# Side-chain substitutions in a minibinder against leucine-responsive regulatory protein

The target is leucine-responsive regulatory protein from Alphaproteobacteria.

Target sequence: MSRRPSGLDQIDRKILNRLQRDCRITNADLAAEVGTSAPSCMRRTRRLRAEGYIEREVALVNPEKVGSTLISISEVKLNNHERQARDNAIRHIRSIPEVTFCLNVTGDRDLMFVAMLSDMDEFAEKITEPLAVIPEIASINSYFAIKTIKFEPFLHFDETR

Starting minibinder: SNLTPEERLARAERDLAALQEEAPRLSAREVVRRAFRILAAARNGSDKFTRVEMVTFRAGGFILDIRYSTDSARIVSFSFRDPDAPQ

In silico complex, binder last:
Amino acid sequence: MSRRPSGLDQIDRKILNRLQRDCRITNADLAAEVGTSAPSCMRRTRRLRAEGYIEREVALVNPEKVGSTLISISEVKLNNHERQARDNAIRHIRSIPEVTFCLNVTGDRDLMFVAMLSDMDEFAEKITEPLAVIPEIASINSYFAIKTIKFEPFLHFDETR
Amino acid sequence: SNLTPEERLARAERDLAALQEEAPRLSAREVVRRAFRILAAARNGSDKFTRVEMVTFRAGGFILDIRYSTDSARIVSFSFRDPDAPQ
């Protein structure tokens, strides 16, 4: 098969844009907003969930209201570029609940991760100490956010097509 | 305390220097915790970071670098590295 069957049409893209910002919208309101019938909107939304275009639905917590006001961004360099050693370092980082985002990256570093914490004591306890004993990690460089300017982990779809 | 922001920073810098001398006998975790607390006590509420200094510790077989603002005592960055690791 030289082409994937079924893609996202204009209405599907409008649905995905809207649900990423508010998944509690009623089907009737969603249908009116995206310009289709209520039955069509329901069928499309069910399909987008069933086919995995919508991976999961979650709530975003306001960090300031719950005292999770320290955001660290860390760069990691590994000692060993063998796959098993890299996978071991990744497994350890992934297991830290306060790490909310972790990427294998291009460039001079191997990994980049974000952690959300309450204070610098928690950073030392939950990030520095557990990772300092991992032999595959050569160095970690961490930076601390002064202010969050934008946090919108949403995919933007072009609605004109 | 009746110290000015500048006097608090000067005290913090003396305490960091003392910690540098003690650090080889401490764990990396303990050095990090103490250094962060010393700088937290010197914070003055400003968000300025136009003047940045670095303090380096050797603890637990690691090299720890902390960059901080001398305007506000805000921690700007932190590095944790194994001096024996490949560059």

All structures and binding effects described here come from computation, not measurement.

## Round 1: R33H+P86Q

Binder R33, in helix 2, grazes target D121 and A124, while loop residue P86 grazes target K77 and N79. The R33H+P86Q mutant is predicted to bind much as the starting design does. H33 rests against target A124 and E125, binder F36 gains target A124, and Q86 has no lasting partner. Only predicted gains are carried forward, so the start remains the best design so far.

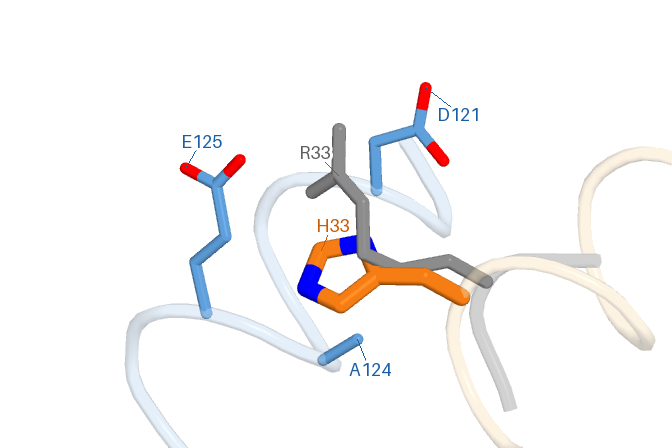
R33H beside target D121, A124 and E125, with the old side chain gray, the new one orange and target residues blue. Only one of the repeated predictions is pictured each time, with dashes for its possible hydrogen bonds; the text goes by what most predictions agree on, which may be fewer bonds.

## Round 2: R74Q+R81M

Binder loop residue R74 leans on target I146, and R81, in strand 3, on target S139. Once R74Q+R81M is in the sequence, predicted affinity is essentially unchanged. Q74 only brushes I146, while M81 retains the S139 contact, suggesting that neither positive charge is essential.

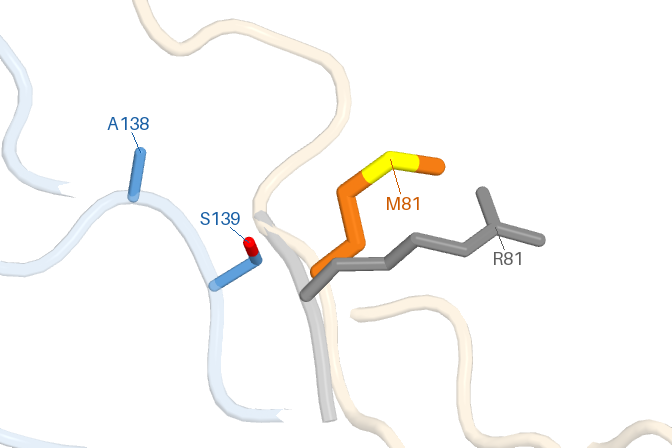
R81M beside target A138 and S139.

## Round 3: F49V+P86A

In the binder's loops, F49 lies against target I146 and P86 skims target K77 and N79. With F49V+P86A installed, the design is expected to be an inferior binder. No reliable bound arrangement emerges, so contacts cannot show which substitution is responsible.

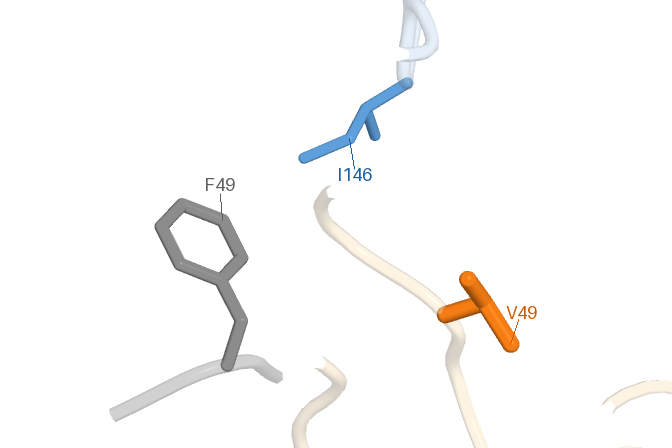
F49V laid onto the earlier design's pose, beside target I146.

## Round 4: A85N

Binder loop residue A85 sits against target A138. Compared with the best design so far, the binder carrying A85N shows no real change in computed affinity. N85 lightly touches target N79 and A138, so alanine's closer fit apparently contributes little.

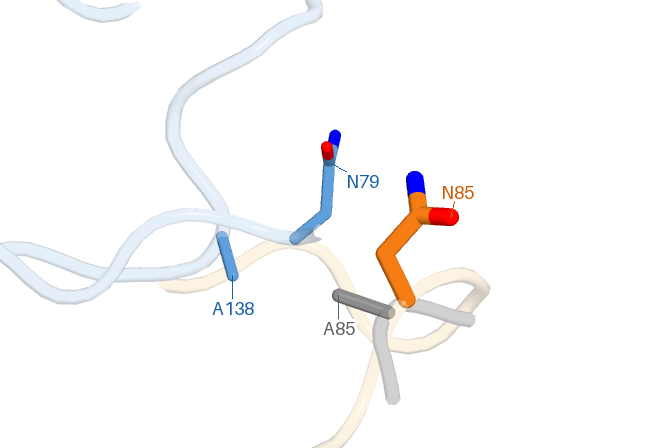
A85N beside target N79 and A138.

## Round 5: R33K

Binder R33 makes glancing contact with target D121 and A124. The prediction rates R33K level with the best design so far. Lysine keeps both light contacts, as suits another long, positively charged side chain.

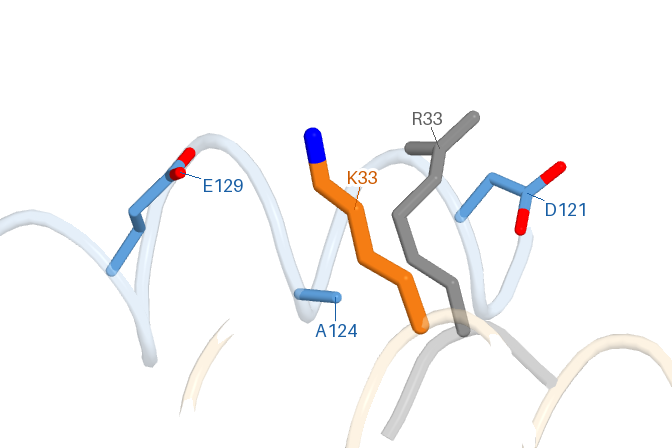
R33K beside target D121, A124 and E129.

## Round 6: F62Y+F80D

Binder F62, in strand 2, touches target A132. F80, in strand 3, covers target T128 and A132 and shares a backbone hydrogen bond with target I140. The F62Y+F80D mutant is predicted to bind less avidly than the best design so far. Its placement is uncertain. Putting a charge against a largely nonpolar patch is a plausible cause, although tyrosine could also contribute.

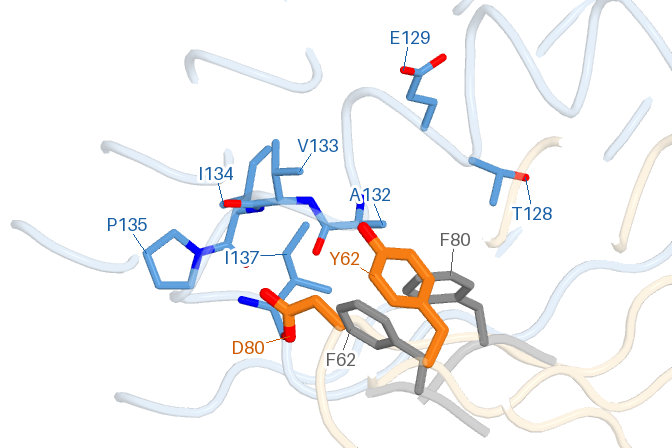
F80D and F62Y laid onto the earlier design's pose, near target residues including T128, A132 and I137.

## Round 7: R29L+S77T

Binder R29, in helix 2, lies along target E125 and forms a salt bridge with target E129. S77, in strand 3, meets target Y143. Once R29L+S77T is in the sequence, expected affinity is lower. Leucine cannot form that bridge, but with two changes and no trustworthy model of the complex, the cause stays open.

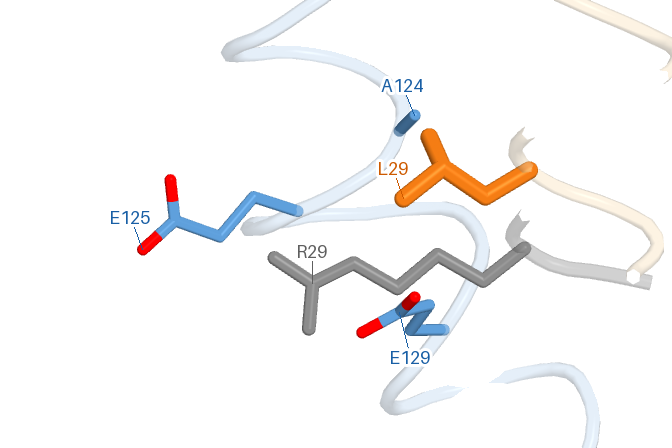
R29L beside target A124, E125 and E129.

## Round 8: S77Y+Q87D

Binder S77 touches target Y143, and the terminal Q87 makes a backbone hydrogen bond to target K77. With S77Y+Q87D installed, the design is modelled as an equivalent binder. Y77 lies against target N141 and Y143 and hydrogen-bonds to N141, while D87 merely grazes target K77. The gain and loss may cancel, or both may be minor.

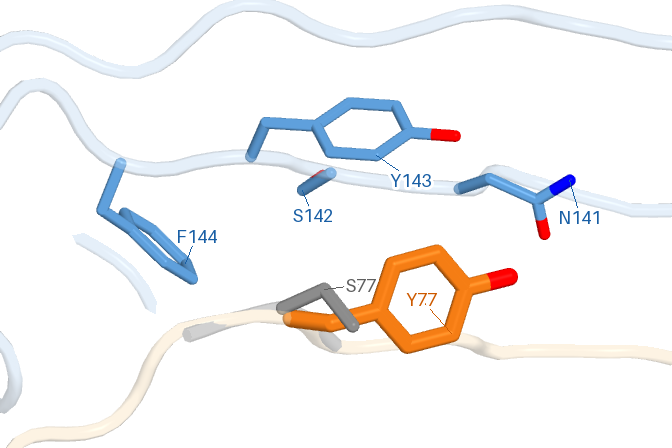
S77Y beside target N141, S142, Y143 and F144.

## Round 9: F36W

Binder F36, in helix 2, presses against target M120 and F123. Compared with the best design so far, the F36W binder shows about the same predicted affinity. W36 keeps only M120, while binder R29 reaches target A124 and E125, and binder R33 forms a salt bridge with target D121. The larger ring seems to redistribute contacts without net benefit.

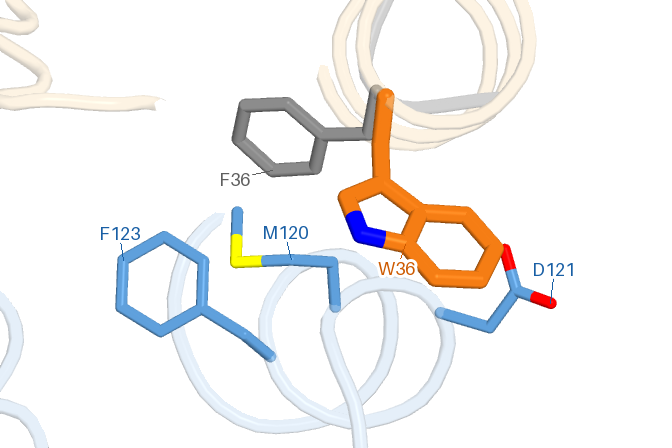
F36W beside target M120, D121 and F123.

## Round 10: R29Q+R74P

Binder R29 contacts target E125 and E129, and R74 contacts target I146. The computed ranking puts R29Q+R74P below the best design so far. The variant cannot be placed with confidence. Proline may distort its loop, since glutamine was tolerated at position 74, but the two effects are not separated.

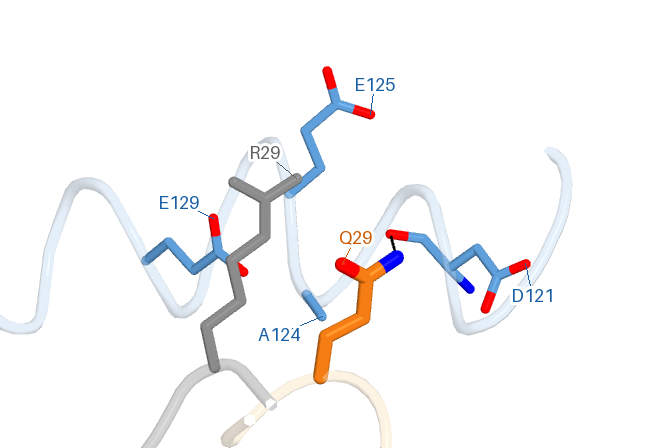
R29Q beside target D121, A124, E125 and E129.

## Round 11: F62V+Q87R

Binder F62 rests on target A132, and Q87 hydrogen-bonds to target K77. The F62V+Q87R mutant is expected to bind about as well as the best design so far. V62 scarcely reaches A132, and R87 has no stable contact, so both original interactions look dispensable. This points toward F80D as the likelier problem in round 6.

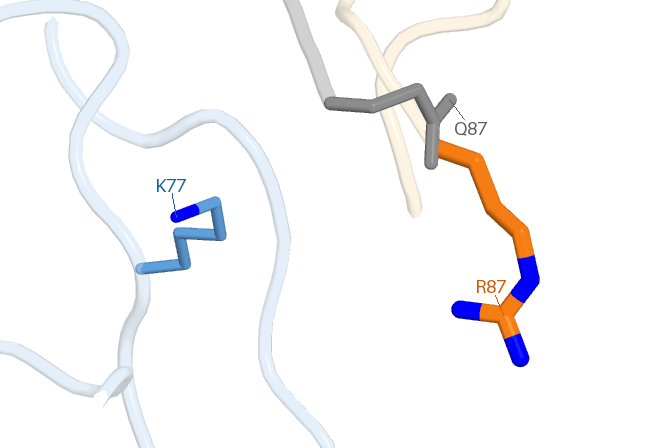
Q87R beside target K77.

## Round 12: R81S+Q87D

Binder R81 lies against target S139, while Q87 bonds to target K77. Once R81S+Q87D is in the sequence, modelled affinity holds steady. D87 makes no persistent contact, but S81 still meets S139, which apparently does not require a long side chain.

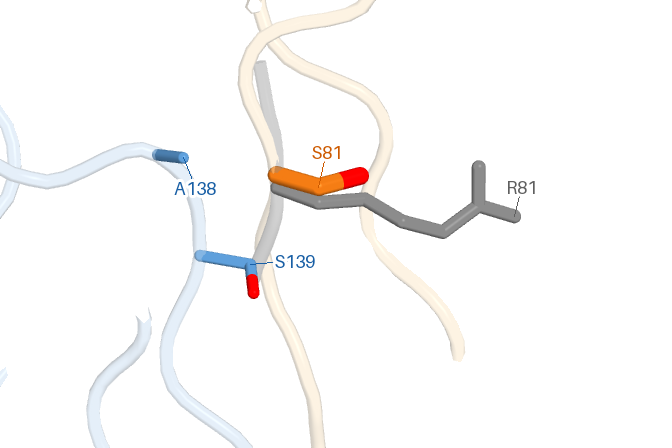
R81S beside target A138 and S139.

## Round 13: V32M+S79Y

Binder V32, in helix 2, sits against target A124, and S79, in strand 3, hydrogen-bonds to target N141. With V32M+S79Y installed, the design is predicted to be a weaker binder. Either larger side chain might crowd the interface, though there is no dependable structure to confirm this.

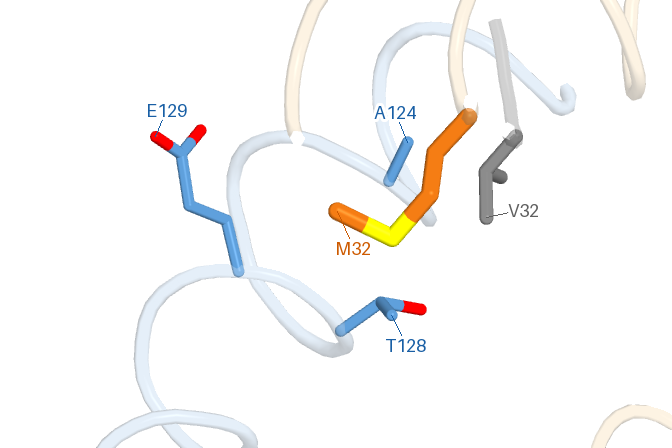
V32M beside target A124, T128 and E129.

## Round 14: V76Y

Binder V76, in strand 3, brushes target Y143 and F144. Relative to the best design so far, the V76Y binder shows no appreciable shift in expected affinity. Y76 finds no steady partner, so its ring probably lies outside the interface.

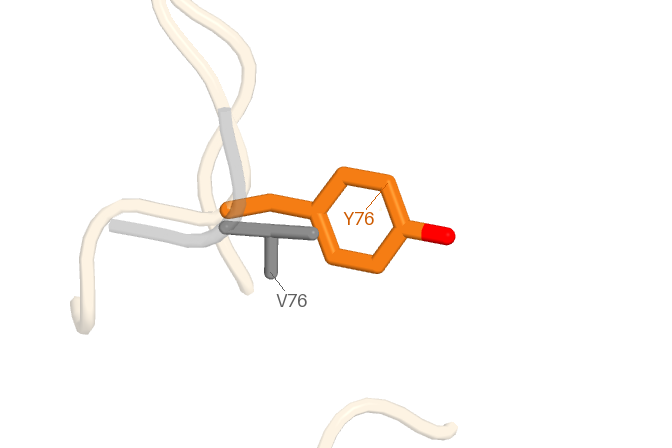
V76Y, with no target residue close enough to draw.

## Round 15: F78I

Binder F78, in strand 3, contacts target F123, T128, S142 and F144 and shares a backbone hydrogen bond with S142. The prediction places F78I above the best design so far, and it is carried forward. I78 keeps both phenylalanines and the backbone bond, while binder R29 gains target A124 and binder V32 gains target M120. Isoleucine suits strands, and its smaller size may let helix 2 settle closer.

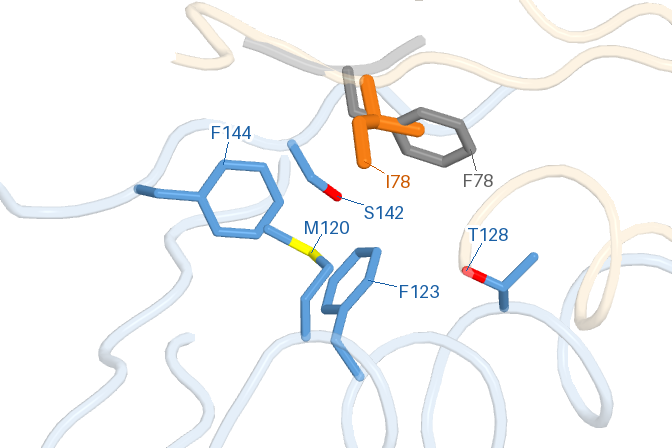
F78I beside target M120, F123, T128, S142 and F144.

## Round 16: R29A+S79T

In the F78I design, binder R29 touches target A124 and E125 and pairs with target E129, while S79 rests against target N141. The R29A+S79T mutant is predicted to bind far more avidly than the best design so far, and both substitutions are kept.

A29 fits against target A124, T128 and E129, and T79 adds a hydrogen bond to N141. Binder D82 gains packing with target A138, while binder F80 loses target T128 and L131. Alanine may permit a snugger fit than arginine, leucine or glutamine, and threonine may steady the strand without tyrosine's bulk. Neither can be credited alone.

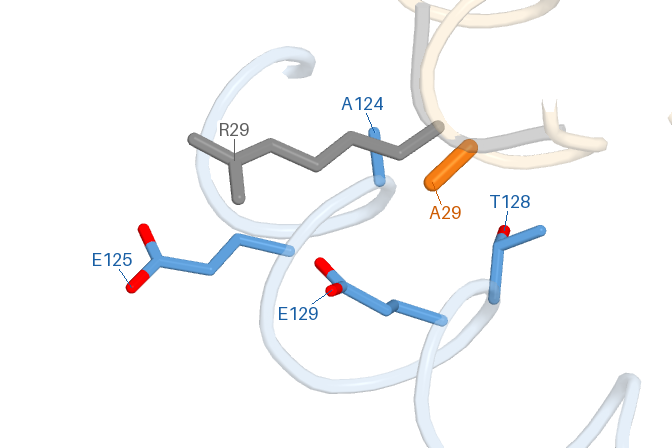
R29A beside target A124, E125, T128 and E129.

## Round 17: R33N

Binder R33 now lies against target A124. Once R33N is in the sequence, predicted affinity is much lower, so arginine stays. N33 contacts target D121 instead, and binder A29 loses target T128. Asparagine is short and poorly suited to helices, so it may unsettle packing that histidine and lysine could support, although those were tried in the starting design.

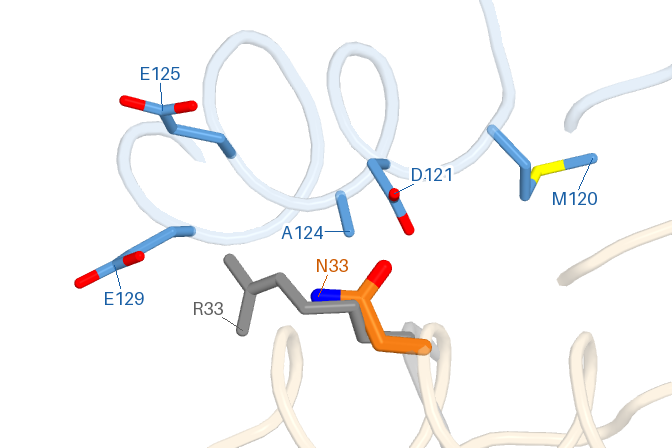
R33N beside target M120, D121, A124, E125 and E129.

## Round 18: F36G+F49V

Binder F36 now rests on target M120, and F49 on target I146. With F36G+F49V installed, the design is expected to be a superior binder, and both are kept. G36 hardly reaches M120, and V49 retains I146. Binder V32 gains target F123 and binder D47 gains target I146, while binder A29 loses target A124.

Removing two rings may let neighboring residues approach the target. However, F49V also belonged to the unfavorable pair in round 3, so its own contribution is unresolved.

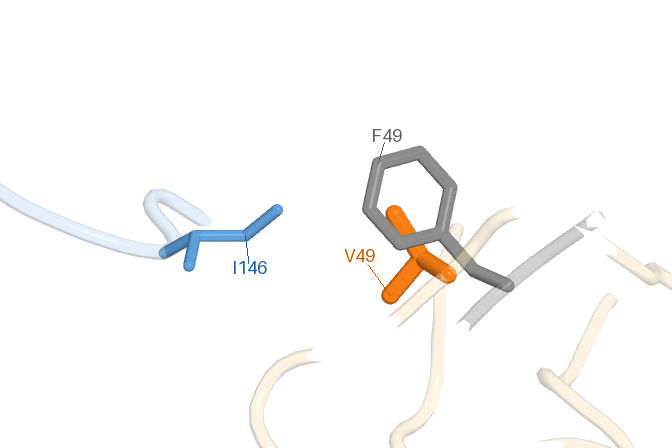
F49V beside target I146.

## The final design

The best design overall carries R29A+F36G+F49V+F78I+S79T. It has a confidently modelled interface and is predicted to bind far better than the start.

Final sequence: SNLTPEERLARAERDLAALQEEAPRLSAAEVVRRAGRILAAARNGSDKVTRVEMVTFRAGGFILDIRYSTDSARIVSITFRDPDAPQ

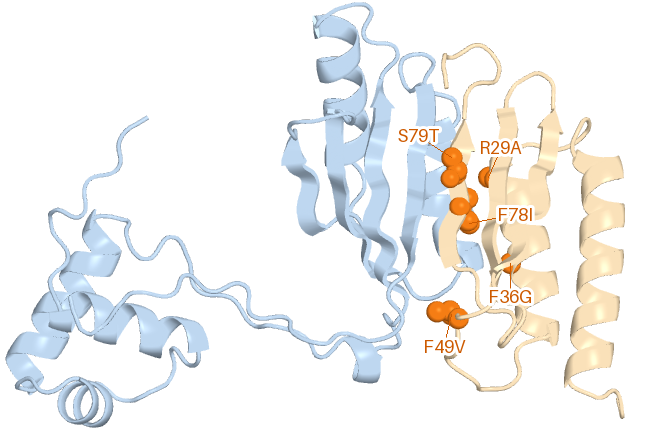
The final complex, with the target pale blue, the binder pale orange and side chains that differ from the start as orange spheres.

## What this target wants from a binder

The predictions favor backbone pairing along the target's strand, with binder I78, F80 and D82 bonding to target S142, I140 and A138, respectively. They prefer a branched hydrophobic side chain at binder position 78, against target F123 and F144, and support keeping F80 against target A132 and I140. Threonine at 79, bonding to target N141, is favored together with a small alanine at 29, against target T128 and E129.

Along binder helix 2, the favored design keeps compact V32 against target M120, F123 and A124, a long side chain at 33, and R37 paired with target D121. Smaller residues at 36 and 49 are favored as a pair, with V49 still meeting target I146. Binder positions 76, 81, 85 and 87 appear tolerant.

The predictions argue most clearly against asparagine at 33. They also suggest avoiding a negative charge at 80, proline at 74 and extra bulk at 32 or 79, although each of these was tried only alongside another substitution.